Designing a nanobody against a bacterial DUF2249 domain

How does a binder grip a surface where greasy side chains lie among charged and polar ones? Covering hydrocarbon releases water and is usually favorable, but covering a polar group costs energy unless a new partner replaces the water it loses. That is the problem posed by our target, a bacterial DUF2249 domain-containing protein. All structures and outcomes here are computed rather than measured, and real binding may differ.

The target sequence: MNIEDRIILDVRNIIPRERHPKIFNTFDGLRAGEMMVLINDHDPKPLKYQLEAERPGQMEWKYIEQGPDIWKVEIVKK

The starting nanobody: DVQLQASGGGSVQAGGSLRLSCVASQNISSFNFVGWYRQVPGSQRERVALILDGITNYAGSVEGRFTISRDNAKNSIYLQMNNLKPEDSAVYYCRAYNSDDYWGQGTQVTVSS

Modelled complex:
Amino acid sequence: MNIEDRIILDVRNIIPRERHPKIFNTFDGLRAGEMMVLINDHDPKPLKYQLEAERPGQMEWKYIEQGPDIWKVEIVKK
Amino acid sequence: DVQLQASGGGSVQAGGSLRLSCVASQNISSFNFVGWYRQVPGSQRERVALILDGITNYAGSVEGRFTISRDNAKNSIYLQMNNLKPEDSAVYYCRAYNSDDYWGQGTQVTVSS
Repeated sequence: MNIEDRIILDVRNIIPRERHPKIFNTFDGLRAGEMMVLINDHDPKPLKYQLEAERPGQMEWKYIEQGPDIWKVEIVKK
Repeated sequence: DVQLQASGGGSVQAGGSLRLSCVASQNISSFNFVGWYRQVPGSQRERVALILDGITNYAGSVEGRFTISRDNAKNSIYLQMNNLKPEDSAVYYCRAYNSDDYWGQGTQVTVSS
């Protein structure tokens, strides 16, 4: 992975109900091999399950930072 | 359905500036995902700059030197490139994405030392 290819999406200032649609829009626009870094104020584990269910086989998920205040996840488009 | 026309490329000395333009054939103001990519021969196309829902992202190699913007009234996406370096030489492609993926034809940027 090349840091210059990462799209940073910080959702901490976004209303919780709007976070998943925005994250899905970002993920769907990624090209194969591209990745995004999600920055959240909570564990985004529910998003992981939703992505696995709605985009099966399309993503890899790696925690970069696991709280307590800042959560960062690298999400790769396969 | 949507056609993107990129322009503004050219030859410039290192340290110079260029402004790229991308005009869409239809209104793209509702597209949440617009950006610029570049490609040098023998490499894959790489992200340069992106606007996603009003939030900008830049490749590390161009941050502080390049600025992406859009003008919805003119149906256009821009890339202001300052302090250009020879390694910025590439074909630059604009992109607009909204469930469908649209690309411009590219515009060549050549920076000589």

Residues are numbered sequentially along each chain, with no antibody numbering scheme. Every substitution is in the binder, and each candidate is made from, and compared with, the best design so far, called the current lead. We begin with the starting nanobody, which cannot be placed on the target with confidence.

Would aspartate in place of Asn57, in the CDR2 loop, and phenylalanine in place of Arg95, in CDR3, give us a better binder? No, the prediction is a setback. The pair adds a negative charge and removes a positive one, but neither design has a reliable position on the target, so contacts cannot explain the loss.

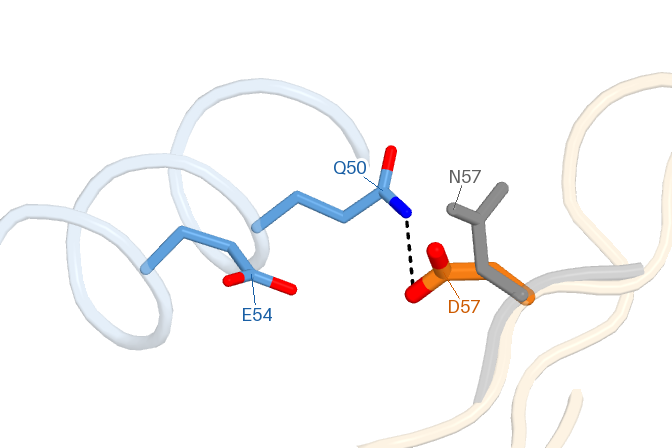
Aspartate in place of Asn57 with target Gln50 and Glu54, the old binder laid onto the new pose; in the close-ups, old side chains are gray, new ones orange and target residues blue. In every panel, a dashed line is a polar contact in that particular model; only those that persist from model to model count as bonds in the text.

How would tyrosine in place of Phe33 in CDR1, aspartate in place of Ala59 in CDR2 and isoleucine in place of Arg95 change the interaction? They are expected to weaken it. Again the binder becomes more negative and its placement stays uncertain, and we cannot apportion the loss among the three.

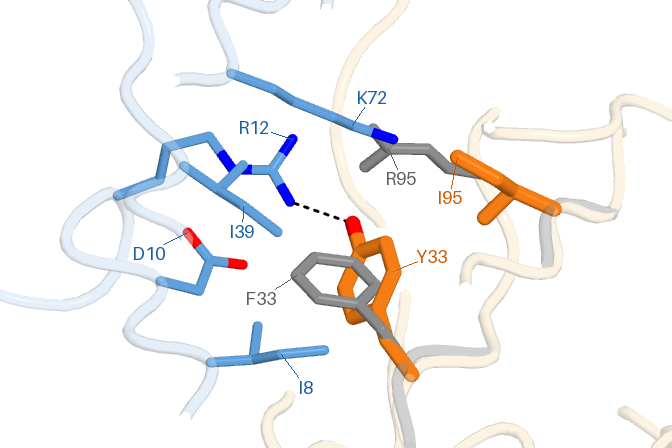
Tyrosine in place of Phe33 and isoleucine in place of Arg95 with target Ile8, Asp10, Arg12, Ile39 and Lys72, the old binder laid onto the new pose.

Does lysine in place of Tyr97, in CDR3, undermine the current lead? Yes, in the prediction it does. An aromatic ring gives way to a flexible, charged chain, though there are no trustworthy contacts to show why that matters.

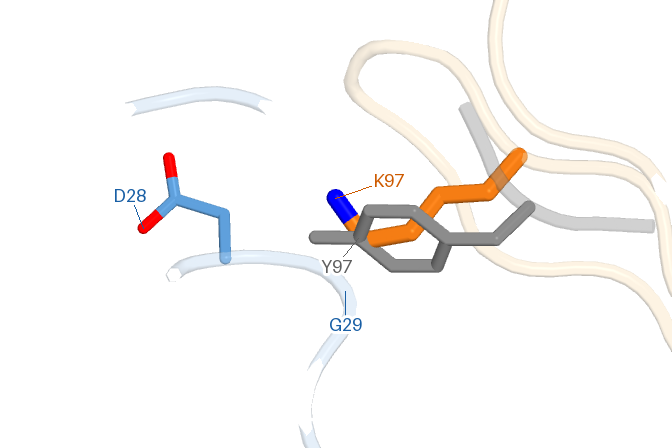
Lysine in place of Tyr97, with target Asp28 and Gly29.

How do tyrosine in place of Ile55 in CDR2, aspartate in place of Arg95 and glutamine in place of Tyr97 change affinity? They lower the predicted affinity. CDR2 gains a ring, while CDR3 loses one and has a charge reversed. The binding arrangement remains unresolved, and so does the cause.

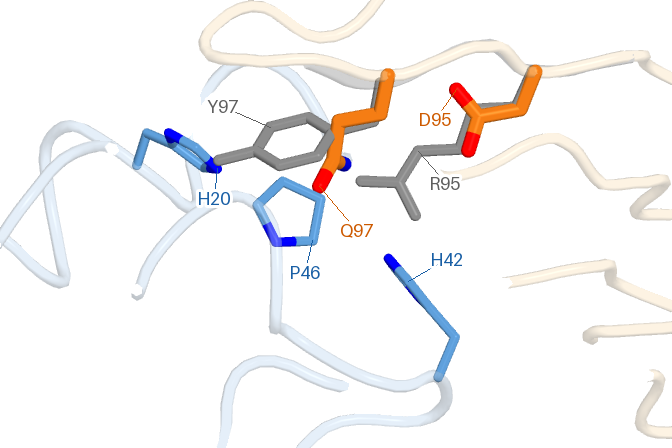
Glutamine in place of Tyr97 and aspartate in place of Arg95 with target His20, His42 and Pro46, the old binder laid onto the new pose.

Would phenylalanine in place of both Ile55 and Asn57 improve on the current lead? No, it is computed to be a step back. Two rings give CDR2 more hydrophobic surface to bury, yet no dependable complex emerges, and we cannot judge either ring separately.

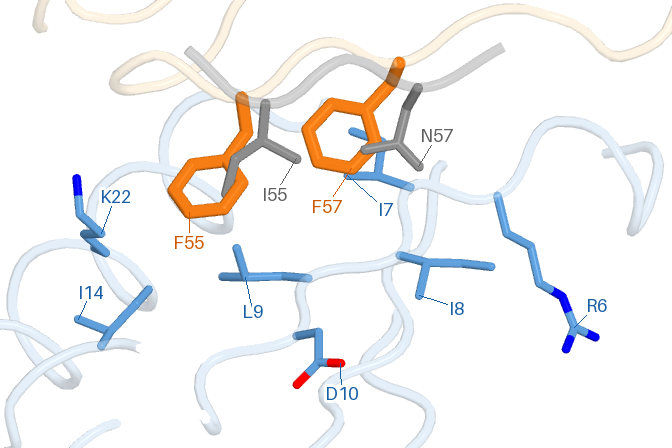
Phenylalanine in place of Ile55 and Asn57, with target residues including Ile7, Leu9, Ile14 and Lys22.

What would leucine in place of Tyr97 do to the interaction? It is predicted to weaken it. Leucine is hydrophobic but lacks tyrosine's flat ring and hydroxyl. Since lysine also lost here, the ring may matter, although no reliable contacts back that inference. The starting nanobody is still the current lead.

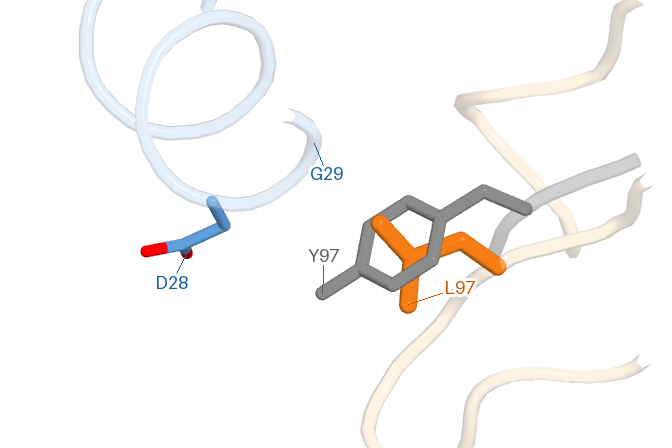
Leucine in place of Tyr97, with target Asp28 and Gly29.

Does lysine in place of Ala59 undercut the current lead? No, it is predicted to build on it. The binder now takes a credible position, with Lys59 just brushing the target's Glu4 and Asp5. Attraction between opposite charges is a plausible reason, though such light contact hardly explains the whole effect. This candidate becomes the current lead.

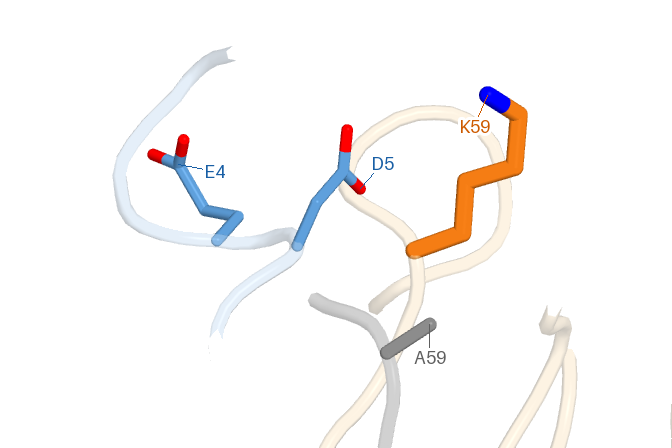
Lysine in place of Ala59, with target Glu4 and Asp5.

What happens to affinity with valine in place of Leu52, phenylalanine in place of Asn57 and alanine in place of Lys59, all in CDR2? Predicted affinity rises. Leu52 lay against the target's Ile7 and Leu9, whereas the smaller Val52 sits against Asn25 and Thr26 on a target helix. Asn57 touched Ile7 and hydrogen-bonded to the backbone of Ile8; Phe57 gives up that bond and covers Ile7, Ile8 and Leu9, a greasy strand well suited to a ring. Ala59 grazes the acidic pair as lysine did.

Nearby, the binder's Asn32 loses hydrogen bonds to target Lys22 and Thr26. The binder's Asp53 trades its salt bridge with Lys22 for packing and a backbone hydrogen bond, and also bonds to Asn25. The loop seems to have reseated, so no single substitution earns the credit. All three are carried forward.

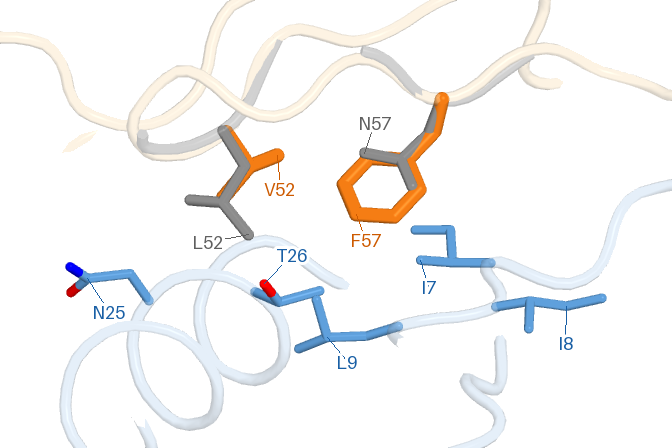
Phenylalanine in place of Asn57 and valine in place of Leu52 with target Ile7, Ile8, Leu9, Asn25 and Thr26, the old binder laid onto the new pose.

Would leucine in place of Ile55 and phenylalanine in place of Tyr97 give us a better design? Yes, the prediction is an improvement. Ile55 rested on the target's Lys22, while Leu55 only skims Leu9, Ile14 and Lys22. Phe97 keeps the ring against target Asp28 and Gly29 but loses tyrosine's hydrogen bond to the Asp28 backbone. Glycine has no side chain, so a flat ring can lie close to the helix there. These contacts suggest the hydroxyl is dispensable, but they do not explain the gain. Both substitutions join the current lead.

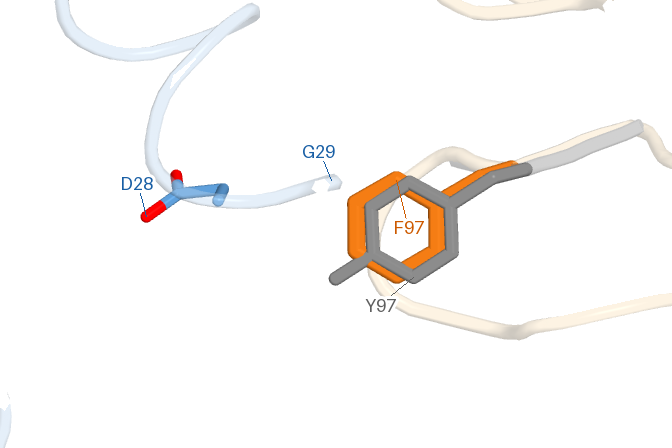
Phenylalanine in place of Tyr97, with target Asp28 and Gly29.

How would tryptophan in place of Asp53 and asparagine in place of Phe97 alter the interaction? They are expected to weaken it greatly. Trp53 still lies against target Lys22 and Asn25 and bonds to Asn25, but the backbone hydrogen bond to Lys22 is gone. Asn97 scarcely reaches Asp28 and Gly29. The binder's Phe33 gains contact with target Ile7, while its Arg47, Val52 and Phe57 lose their hold on Ile7, Asn25 and Leu9 respectively. Added bulk at 53, the missing ring at 97, or both may be unseating the binder.

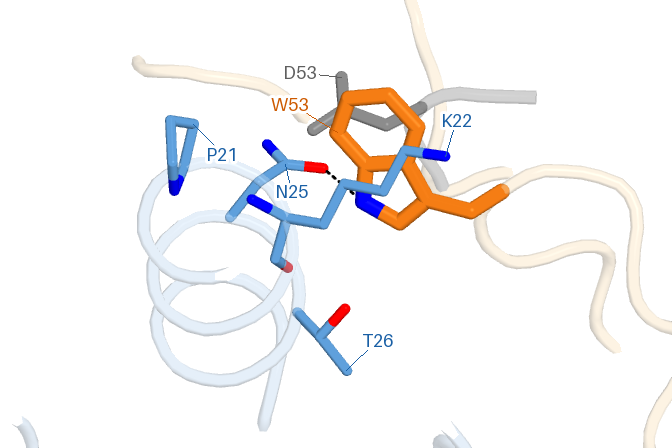
Tryptophan in place of Asp53, with target Pro21, Lys22, Asn25 and Thr26.

Do histidine in place of Asn32 and serine in place of Phe33, both in CDR1, with isoleucine in place of Phe57, undermine the current lead? Yes, severely, in the prediction. Asn32 only grazed the target's Asn25, but Phe33 covered Thr26 and Gly29, and Phe57 spanned Ile7 to Leu9. The candidate can no longer be placed reliably. Losing two rings is a likely reason, though histidine may contribute.

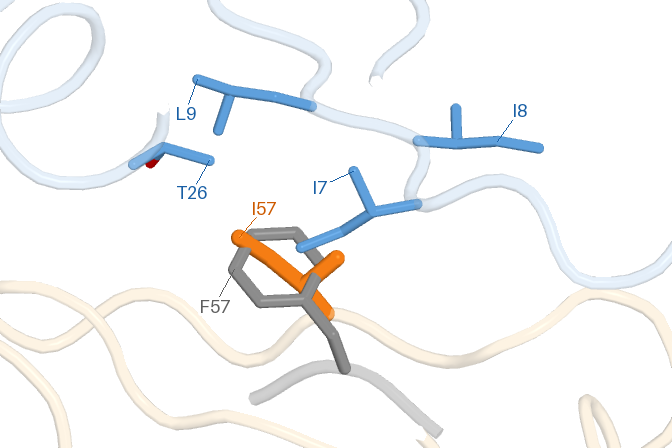
Isoleucine in place of Phe57, with target Ile7, Ile8, Leu9 and Thr26.

How do arginine in place of Phe57 and asparagine in place of Phe97 affect affinity? Predicted affinity falls sharply, and the binder has no settled position. One ring covered the target's hydrophobic strand, the other Asp28 and Gly29. A charged group is presumably a poor match for that strand, and asparagine offers little surface, but their effects cannot be separated.

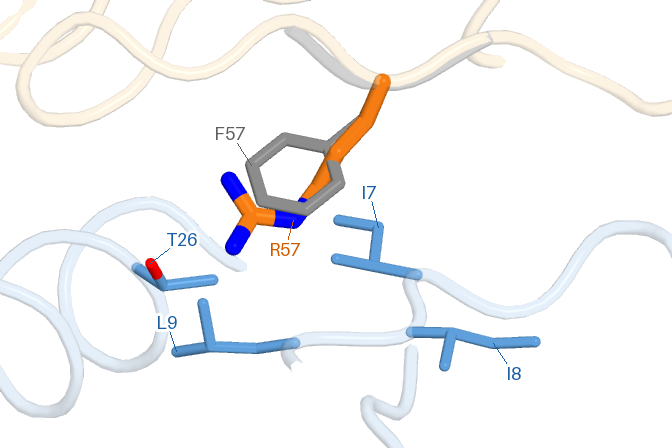
Arginine in place of Phe57 with target Ile7, Ile8, Leu9 and Thr26, the variant laid onto the earlier design's pose.

Would arginine in place of Asp53, with leucine in place of both Phe57 and Phe97, improve our binder? No, it is a large predicted setback, leaving no dependable complex. Asp53 hydrogen-bonded to target Lys22 and Asn25, and arginine could bring like charge close to that lysine. The leucines are greasy, but may not cover the strand and Gly29 as the rings did. Any of the three could be responsible.

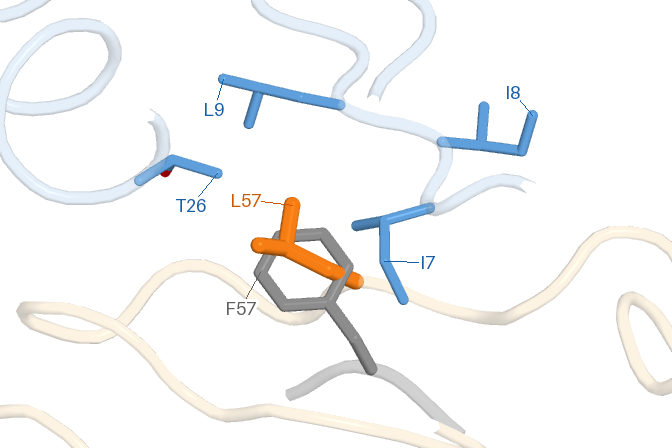
Leucine in place of Phe57, with target Ile7, Ile8, Leu9 and Thr26.

What would aspartate in place of Arg95 and alanine in place of Phe97 do to the interaction? They are computed to weaken it drastically, and the placement becomes uncertain. Arg95 hydrogen-bonded to the backbone of target Gly29, while Phe97 lay over Asp28 and Gly29. Aspartate cannot donate such a bond and alanine has only a methyl group, so CDR3 probably loses both holds on the end of the helix.

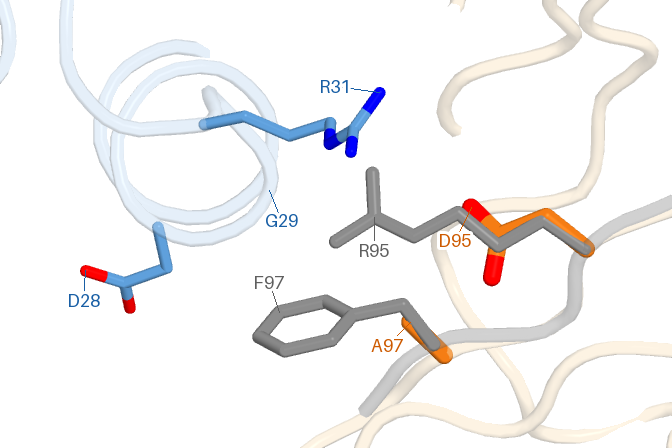
Alanine in place of Phe97 and aspartate in place of Arg95 with target Asp28, Gly29 and Arg31, the variant laid onto the earlier design's pose.

Does histidine in place of Val52 compromise the current lead? Yes, the predicted damage is large. Val52 nestled against target Asn25 and Thr26, and with histidine no convincing complex remains. Because this substitution comes alone, we can assign it the loss. Leucine and valine have both been accommodated here, so a rigid, polar ring probably fits the space poorly. The current lead stands.

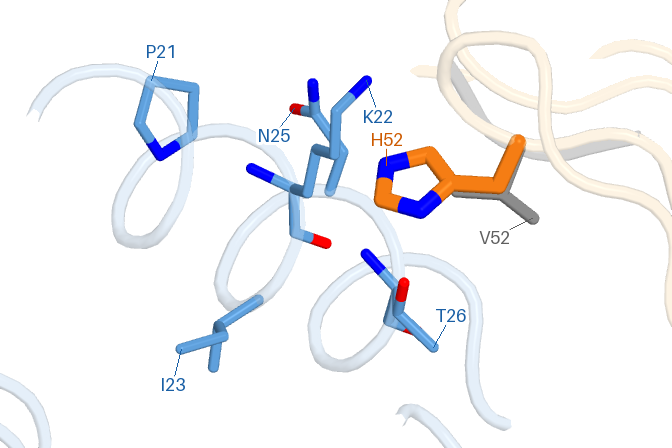
Histidine in place of Val52 with target Pro21, Lys22, Ile23, Asn25 and Thr26, the variant laid onto the earlier design's pose.

How do leucine in place of Asp53 and arginine in place of Ala59 change affinity? They raise the predicted affinity. Leu53 keeps the packing against target Lys22 and Asn25 and extends it to Pro21. It also keeps the hydrogen bond to Lys22, which uses the binder's backbone. Aspartate's bond to Asn25 is lost, but the binder's Asn32 now supplies one. Where Ala59 hardly reached target Asp5, Arg59 lies along Glu4 and forms salt bridges with both acids.

In the binder's framework, Ser61 gains a backbone hydrogen bond to Glu4. Against that, Gly60 loses its bond to Asp5, Tyr37 leaves target Arg31, and Glu46 comes near the like-charged Asp5. Both substitutions make chemical sense, though neither is tested alone, and both are kept.

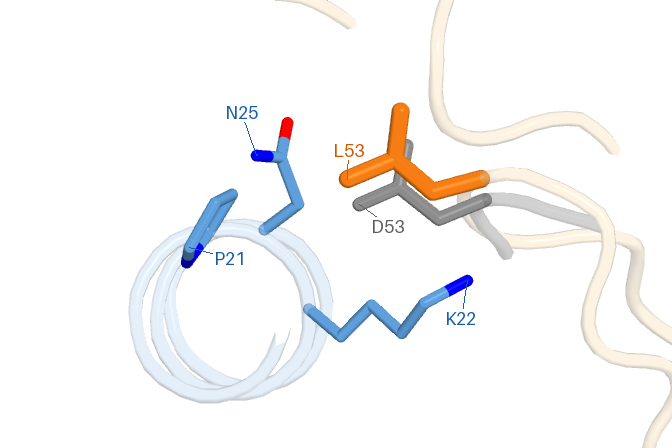
Leucine in place of Asp53, with target Pro21, Lys22 and Asn25.

This candidate is the best overall, predicted to be far better than the start and to have a well-defined interface. It differs from the start at Val52, Leu53, Leu55, Phe57, Arg59 and Phe97.

The final sequence: DVQLQASGGGSVQAGGSLRLSCVASQNISSFNFVGWYRQVPGSQRERVALIVLGLTFYRGSVEGRFTISRDNAKNSIYLQMNNLKPEDSAVYYCRAFNSDDYWGQGTQVTVSS

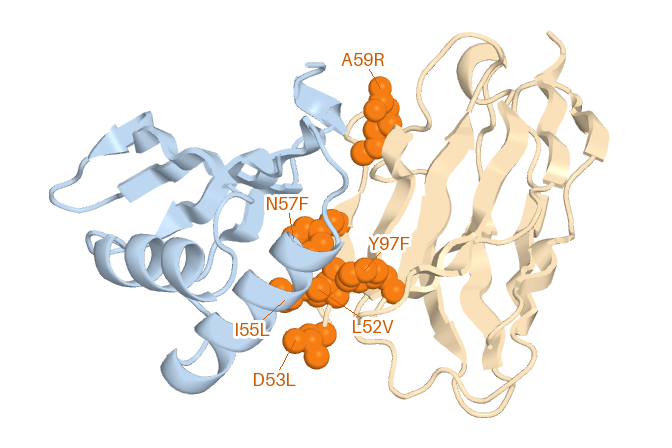
The whole final complex, with the target pale blue, the binder pale orange and the side chains that differ from the start as orange spheres.

So what does this target want from a binder? The predictions favor a largely hydrophobic CDR2: compact valine at 52 against target Asn25 and Thr26, leucine at 53 and 55 around Pro21 and Lys22, and phenylalanine at 57 over Ile7 and Leu9. They favor rings at binder positions 33 and 97 beside target Gly29, with Arg95 bonding to its backbone. At the acidic edge they favor a long, positive side chain at 59 to meet Glu4 and Asp5. The framework contributes too, with Arg47 reaching target Asp5, Ile7 and Glu34, and Trp103 resting on Arg31.

The clearest thing to avoid is histidine at 52. The predictions also discourage giving up the ring at 97 and, on the evidence of combined substitutions only, removing the rings at 33 or 57, replacing Arg95, placing tryptophan or arginine at 53, or putting an acid at 59.